# Reading a minibinder interface on a GntR-type helix-turn-helix protein

A binder that covers a mixed surface has to bury hydrocarbon while offering partners to the polar groups it takes away from water. The site on this target, a bacterial HTH gntR-type domain-containing protein, posed that problem: its helices carried isoleucines among charged side chains, beside short strands and a glycine-containing turn.

Target sequence: MFRKPSPSSGVPIYVQIKEQIRHAIETGAISAGDQLPGIRSLAETLIINPNTVIKVYRELEQEGVLEILHGLGAFVASCRRSLSRAEEIRGAQELVHEFVDTLKKQGLAEGEIRRLFEAELAGEVQRR

Starting sequence of the 93-residue minibinder: GISEEEYEELEEALEEAIDEGDDKTFFLYLMYLLEDSSAEDRRRLRRRMRRFFRKLRRRVRDDEGKRRLLRRYKRMFERMVDAYDRASEAAAQ

In silico complex, binder last:
């Protein structure tokens, strides 16, 4: 699920991991109420200091993204917290960018992509 | 097993979390210590944490508020280790 961070990217390791967790939540790869990995397991998988994982989990909890339930672990926050409107818009922009890029790689022209989104918004595309 | 160096860093971090009343940071460090722990690991951890809490209580002998705080964190630790023992026993059946 999570990729090993790049020490040479110029972005601090803990920031890279925070952003991977946010992205996983924004894309639905993990959902409200899902449990995050154990601290030792994640640190070993990503080859990082466990203190970095603890820092990340605690900071995301302070921001309302995760909940820490004593005796149970760290979980994606449920309906008790909401992202700011600006964060929601930025997340949506990133998602749209990835989707459009994927469709272009599949060979769809801009006009085809535009028509597909317009149809979906209008409800003209029927699920079978 | 946890190395002596890890225990030294851990004790400093745990004391800081307790001083700040940061239950969540304290819990995250316990989660780290108890993950994939064996029964022997947990016995060793119980012994070290008893010494840790005893040392801290001696330093604040005249501060009843701080001593109550330490008892609360000690109970949190004990309950969590007990839960891991029960989970390990259940998984073995």

All structures and binding changes here were computed by a model, and none was measured. Each candidate was made from the best design so far, called the parent, and compared with it. Mutations were always in the binder.

## E to N at position 35

In silico, changing E to N at position 35 sharply lowered affinity relative to the parent. The binder's E35 sat in a loop, lay against target G38 and R40, and hydrogen-bonded to the backbone of I39, R40 and S41 and to the S41 side chain. These residues began a helix, where exposed backbone NH groups typically welcome a carboxylate. Asparagine, shorter and neutral, probably served them poorly. The candidate could not be placed reliably and was dropped.

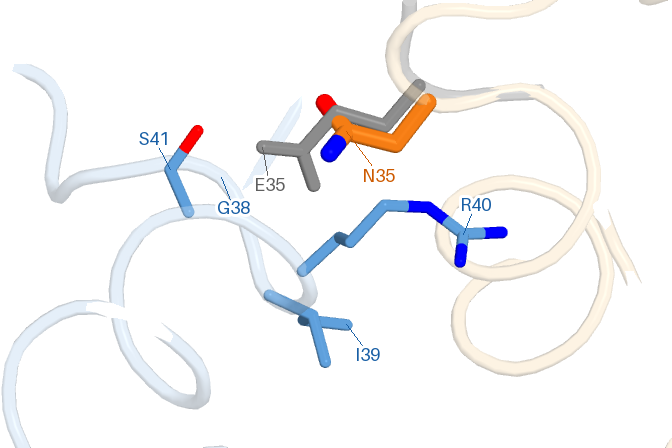
E to N at position 35, overlaid on the parent's pose near target G38, I39, R40 and S41, with the old side chain gray, the new one orange and target residues blue. In every panel, a dashed line is a polar contact in that particular model; a bond that most other predictions lack is treated as absent in the text.

## A to R at position 83

The binder bearing A to R at position 83 was predicted to outperform the parent. In binder helix 4, alanine had made no lasting contact, whereas arginine reached the target's turn, hydrogen-bonding to the H70 backbone and resting against G71. A long hydrogen-bond donor plausibly suited the exposed carbonyls there. This candidate became the parent.

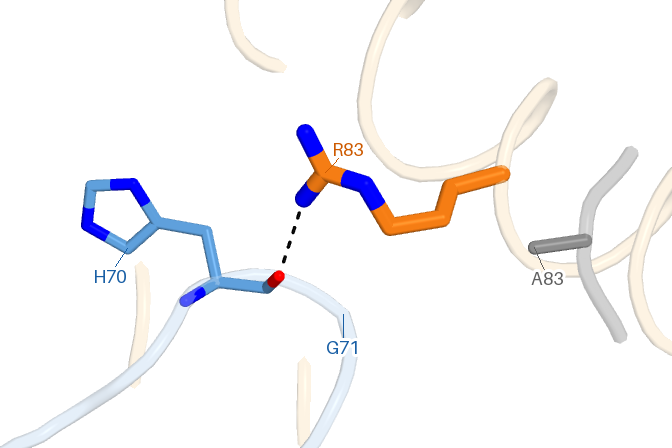
A to R at position 83, with target H70 and G71.

## F to Q at position 27 and M to A at position 80

Our calculations indicated that F to Q at position 27, with M to A at position 80, favored complex formation. In binder helix 2, glutamine lay against target H70 as phenylalanine had. In helix 4, M80 had grazed target G71, and A80 grazed H70. These similar contacts did not explain the gain, and neither mutation was tested alone. Both were carried forward.

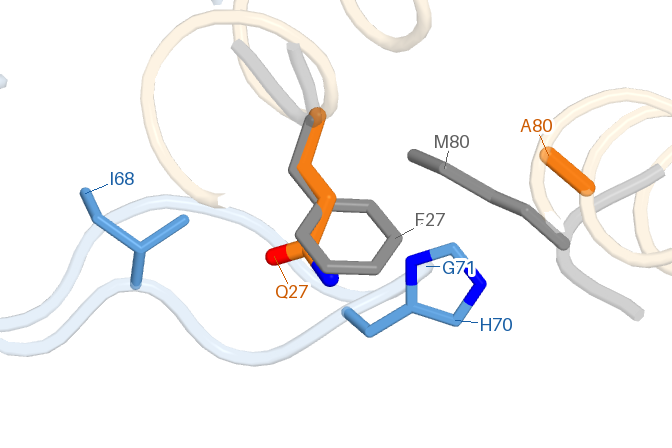
F to Q at position 27 and M to A at position 80, with target I68, H70 and G71.

## Y to H at position 32

The takeaway for Y to H at position 32 was that predicted binding deteriorated. Histidine preserved this helix 2 position's packing with target I39, R40 and P50 and its backbone hydrogen bond to R40, although binder R83 lost its packing against target G71. The smaller, more polar ring may have covered the patch less well. Tyrosine stayed.

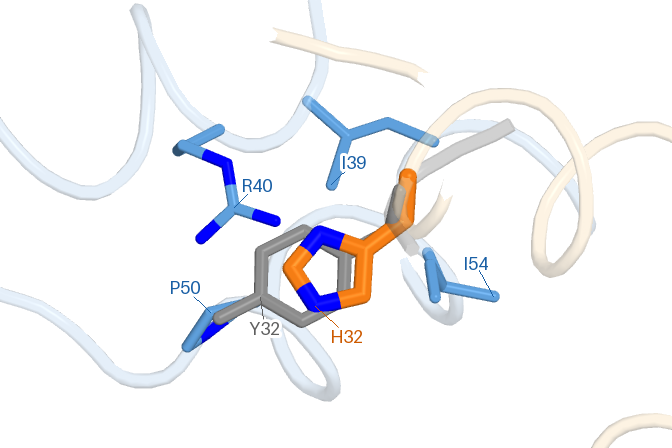
Y to H at position 32, with target I39, R40, P50 and I54.

## L to M at position 28

With L to M at position 28, computed affinity declined. From binder helix 2, L28 had nestled among target I39, I54, Y57, R58 and I68. Methionine lost I39, and new contacts elsewhere, from binder M31 to target I68 and binder Y84 to target G71, did not compensate. Branched leucine probably fitted this largely nonpolar patch better than a flexible chain, and it was retained.

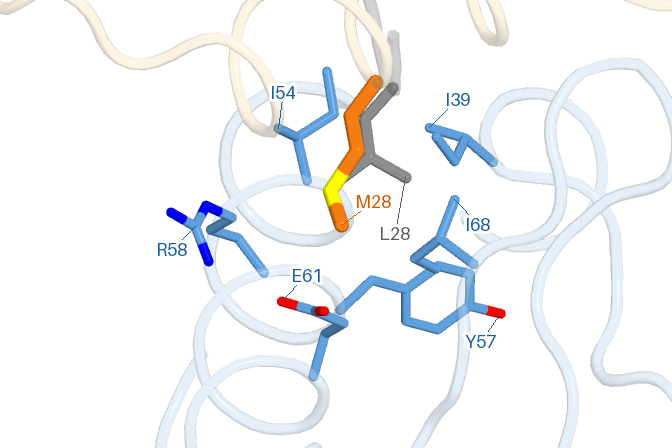
L to M at position 28, with target I39, I54, Y57, R58, E61 and I68.

## K to E at position 24 and L to A at position 28

The candidate bearing K to E at position 24 and L to A at position 28 fell far short of the parent in the model, and no dependable bound arrangement emerged. Binder K24, in helix 2, had lain against target R58, E61 and I68. Glutamate there might have been repelled by E61, while alanine would have left much of leucine's space empty. Either could have caused the loss, and neither was kept.

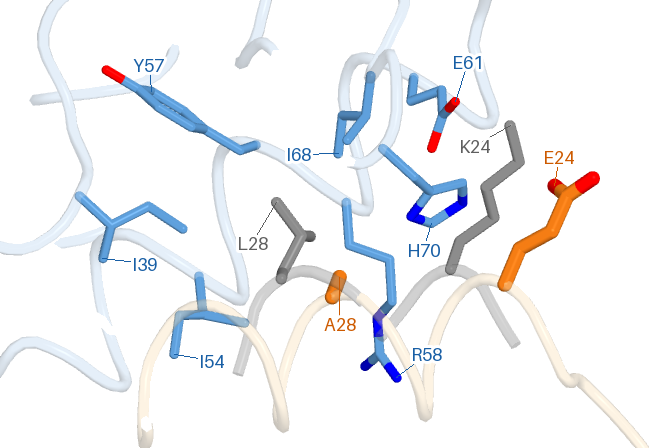
K to E at position 24 and L to A at position 28, with target residues including I39, I54, R58, E61 and I68.

## L to N at position 28 and L to Q at position 33

The calculations indicated that L to N at position 28, with L to Q at position 33, strongly disfavored complex formation. The candidate's placement was uncertain, and it was discarded. Binder L33, also in helix 2, had only brushed target R40, so the likelier cause was a polar amide at position 28 facing the target's isoleucines, though the pairing left that unproven.

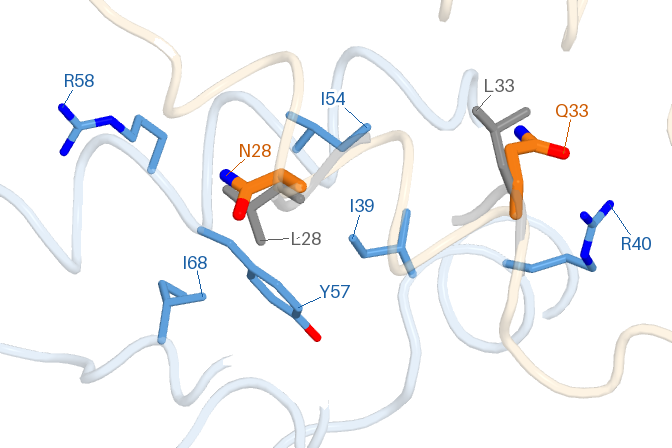
L to N at position 28 and L to Q at position 33, overlaid on the parent's pose near target I39, R40, I54, Y57, R58 and I68.

## L to Q at position 28 and A to S at position 80

For L to Q at position 28 with A to S at position 80, the verdict was much poorer predicted binding. No trustworthy complex emerged. Binder A80 had been marginal to the interface, so suspicion again fell on position 28, where glutamine would probably have shed water without finding good hydrogen-bond partners. The parent stood.

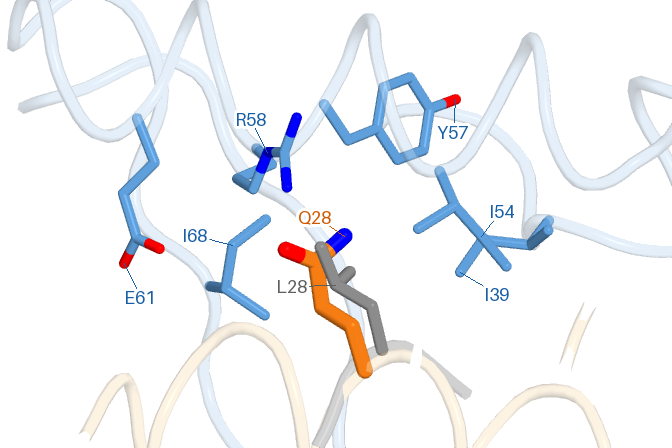
L to Q at position 28, with target I39, I54, Y57, R58, E61 and I68.

## E to N at position 35 in the updated parent

Modelled affinity dropped steeply when E to N at position 35 was tried in the current parent. Once more, the binder could not be positioned with confidence. The mutations gained at positions 27, 80 and 83 apparently could not replace glutamate's hold on target I39, R40 and S41, and E35 remained.

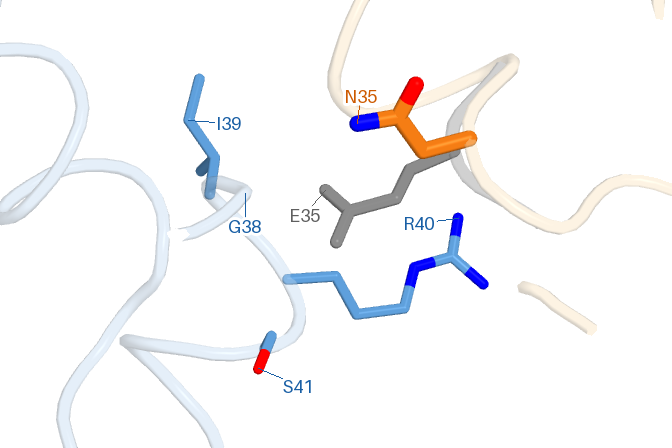
E to N at position 35, with target G38, I39, R40 and S41.

## L to N at position 28 and Y to F at position 32

The binder bearing L to N at position 28 and Y to F at position 32 was predicted to underperform the parent badly. It lacked a reliable pose and was set aside. Phenylalanine retained a ring that could in principle cover target I39 and P50, whereas asparagine gave up leucine's nonpolar bulk. Position 28 was thus the likelier culprit, and the value of the tyrosine hydroxyl remained unknown.

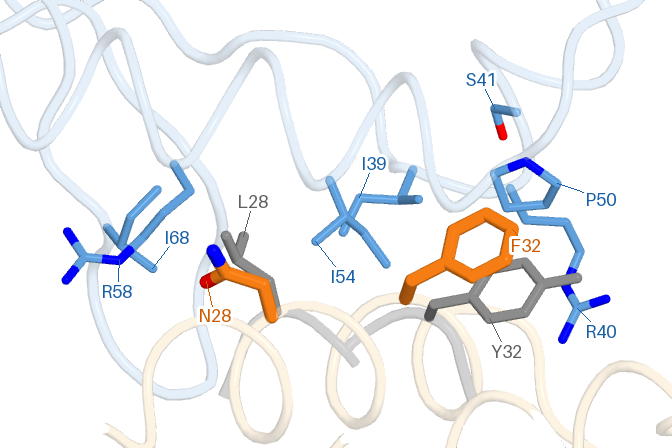
L to N at position 28 and Y to F at position 32, overlaid on the parent's pose near target residues including I39, R40, P50, I54 and I68.

## E to Q at position 35 and R to Y at position 83

By our calculations, E to Q at position 35 with R to Y at position 83 weighed heavily against complex formation. No credible pose was found. Glutamine had glutamate's reach without its charge, while tyrosine replaced an arginine that had hydrogen-bonded to target H70 and lain against H70 and G71. Both regions may have suffered, so the role of charge was not isolated. Neither mutation was kept.

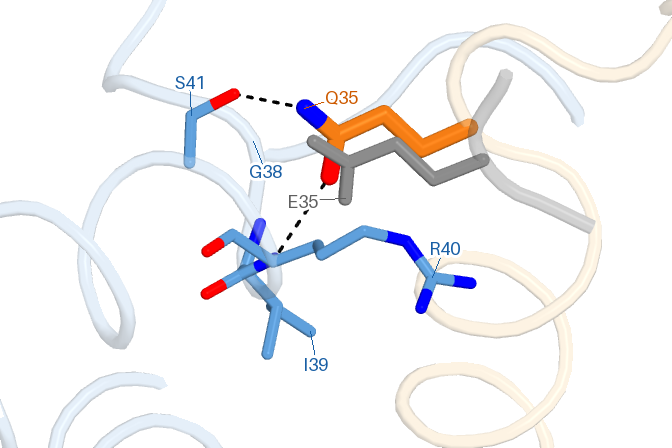
E to Q at position 35, with target G38, I39, R40 and S41.

## Y to H at position 29 and M to N at position 31

The upshot of Y to H at position 29 with M to N at position 31 was weaker predicted binding. Both sat in binder helix 2. Histidine kept tyrosine's contact with target I54 but lost its hydrogen bond to N51. Asparagine traded methionine's packing against target I39 and G73 for a hydrogen bond to the G71 backbone. That bond seemingly did not repay the losses, and the parent was unchanged.

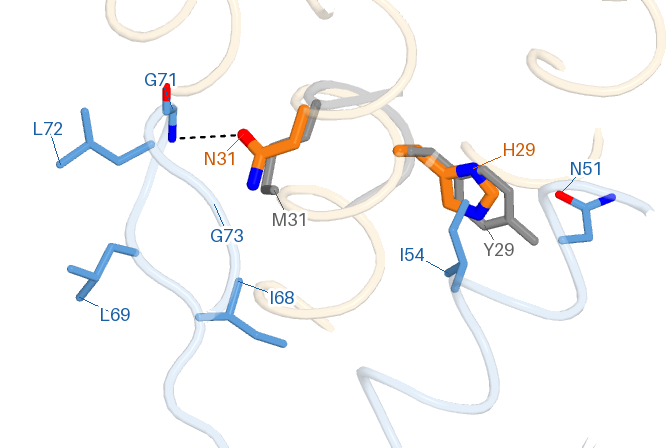
Y to H at position 29 and M to N at position 31, with target residues including N51, I54, G71 and G73.

## Y to H at position 29 and M to Q at position 76

In silico, Y to H at position 29 with M to Q at position 76 greatly improved affinity over the parent. Binder H29 again touched target I54 without bonding to N51. In helix 4, M76 had only skimmed target H70, but glutamine packed against it and formed a hydrogen bond, as an amide can with either kind of histidine ring nitrogen.

Elsewhere, binder E9 gained a hydrogen bond to target N51, binder D23 gained one to target H70, and binder M31 shifted from target I39 to G71. Better polar pairing around H70 was a plausible explanation, although neither mutation was isolated. Both entered the new parent.

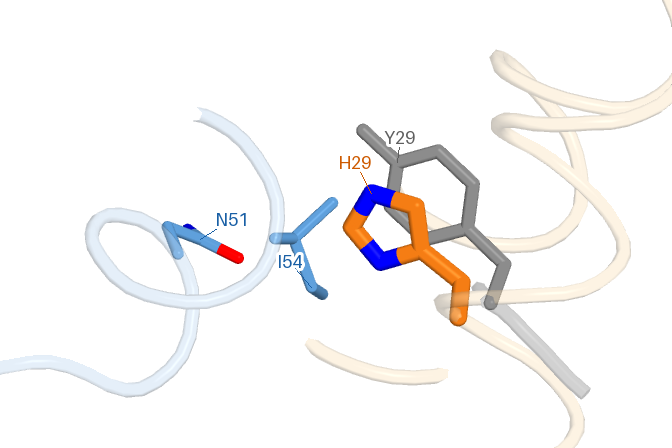
Y to H at position 29, with the earlier binder overlaid on the new pose near target N51 and I54.

## E to H at position 35

The binder bearing E to H at position 35 trailed the parent by a wide margin in the model and had no well-defined placement. A mostly neutral ring probably could not reproduce the carboxylate's hydrogen bonds to target I39, R40 and S41. Glutamate was retained.

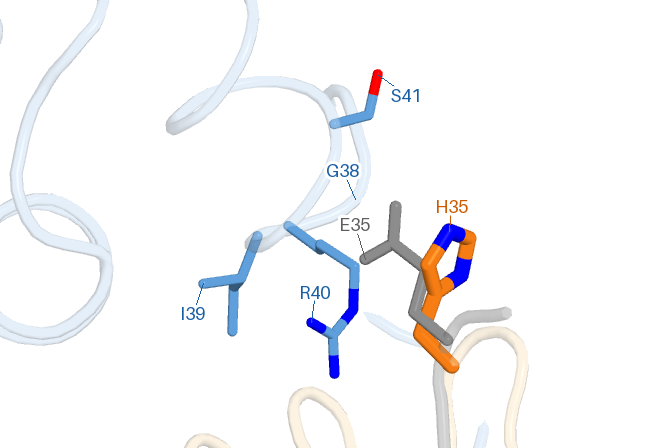
E to H at position 35, with target G38, I39, R40 and S41.

## D to E at position 22 and Q to F at position 76

Our calculations indicated that D to E at position 22, with Q to F at position 76, strongly disfavored the complex. The binder's loop residue D22 had formed a salt bridge with target R58, but glutamate held no stable contact despite its identical charge. Phenylalanine still lay against target H70 but could not hydrogen-bond to it, and binder D23 lost its bond to H70 too. Binder K24 also left target R58. Lost polar pairing at either site could have explained the result, and the candidate was dropped.

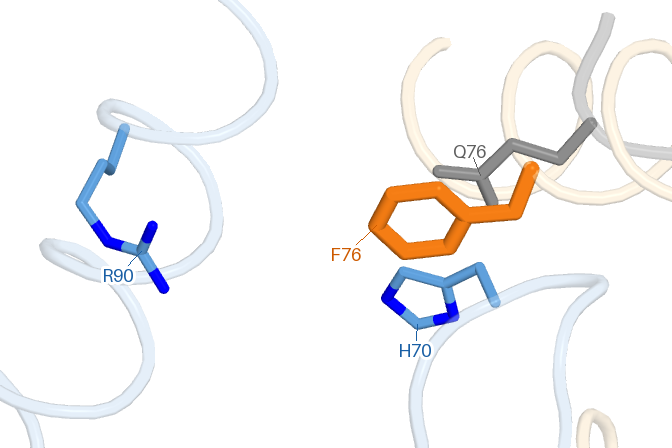
Q to F at position 76, with target H70 and R90.

## Q to F at position 27 and K to R at position 55

The takeaway for Q to F at position 27 with K to R at position 55 was that expected binding worsened. Phenylalanine kept the contact with target H70 but lost the hydrogen bond that Q27 made to the target's G71 backbone in this parent. Position 55, in binder helix 3, had no persistent target contact either way, so the lost bond was the likelier cause. Neither mutation was adopted.

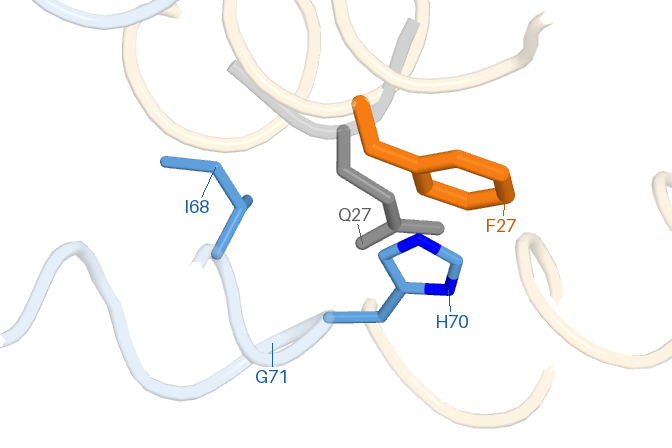
Q to F at position 27, with target I68, H70 and G71.

## E to G at position 35 and R to K at position 83

Computed affinity fell sharply with E to G at position 35 and R to K at position 83. Glycine preserved only a backbone hydrogen bond to target R40. Lysine kept the bond that arginine now made to the target's G71 backbone but lost its packing against L72, and binder M31 lost target G71. Removing the carboxylate probably mattered most, given the other results at position 35. The parent stayed.

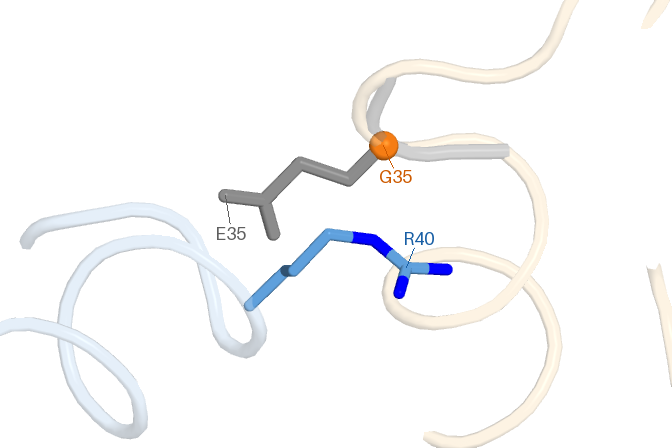
E to G at position 35, with the earlier binder overlaid on the new pose near target R40.

## Q to R at position 27 and R to A at position 83

The binder bearing Q to R at position 27 and R to A at position 83 was predicted to perform far below the parent. R27 formed a salt bridge with target E61 and a hydrogen bond to the I68 backbone, but left H70 and G71, which binder A83 scarcely reached. Binder K24 lost target E61 and I68, and binder D23 lost its bond to target H70. The new salt bridge seemingly came at the expense of established contacts, and the candidate was not kept.

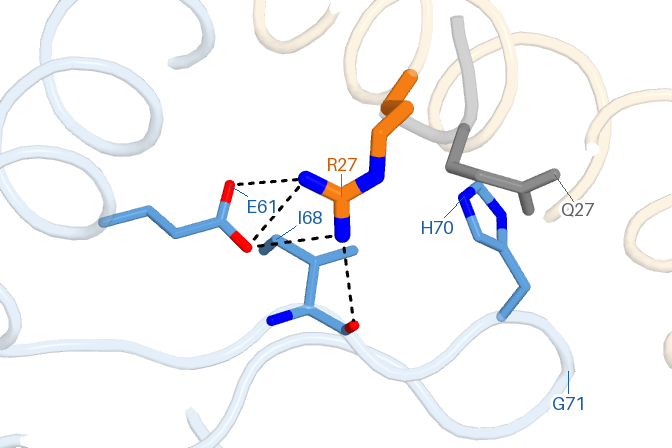
Q to R at position 27, with target E61, I68, H70 and G71.

## The resulting design

The best design overall had this sequence: GISEEEYEELEEALEEAIDEGDDKTFQLHLMYLLEDSSAEDRRRLRRRMRRFFRKLRRRVRDDEGKRRLLRRYKRQFERAVDRYDRASEAAAQ

It carried F to Q at position 27, Y to H at position 29, M to Q at position 76, M to A at position 80 and A to R at position 83. Its interface was modelled with confidence, and its predicted binding was far better than the starting design's.

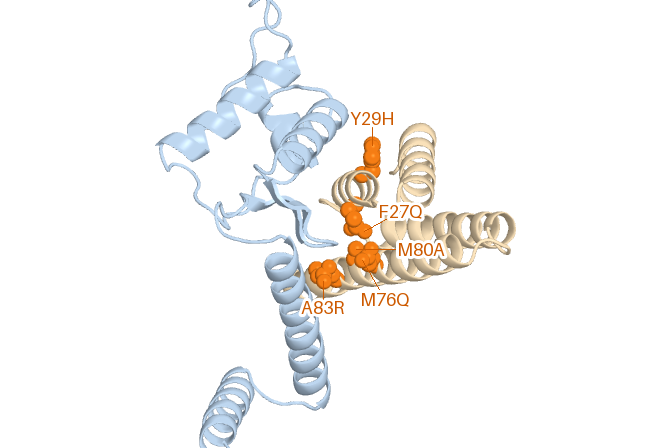
The final complex, with the target pale blue, the binder pale orange and side chains that differ from the start as orange spheres.

## What the target wanted from a binder

The predictions favored glutamate at binder position 35, facing the helix start at target I39 to S41, and leucine at position 28, among target I39, I54, Y57 and I68. Tyrosine was preferred to histidine at binder position 32. Around target H70 and G71, they favored long hydrogen-bonding side chains: binder R83, tested alone, and Q27 and Q76, supported by paired mutations. Paired results also argued for keeping binder D22 for its salt bridge and K24 and M31 for their packing, while the contribution of H29 and A80 remained unresolved.

The predictions counselled against neutral replacements at binder position 35, small, polar or unbranched residues at position 28, and phenylalanine in place of the glutamines beside target H70. They also suggested avoiding a new salt bridge or hydrogen bond where it displaced contacts the binder already made.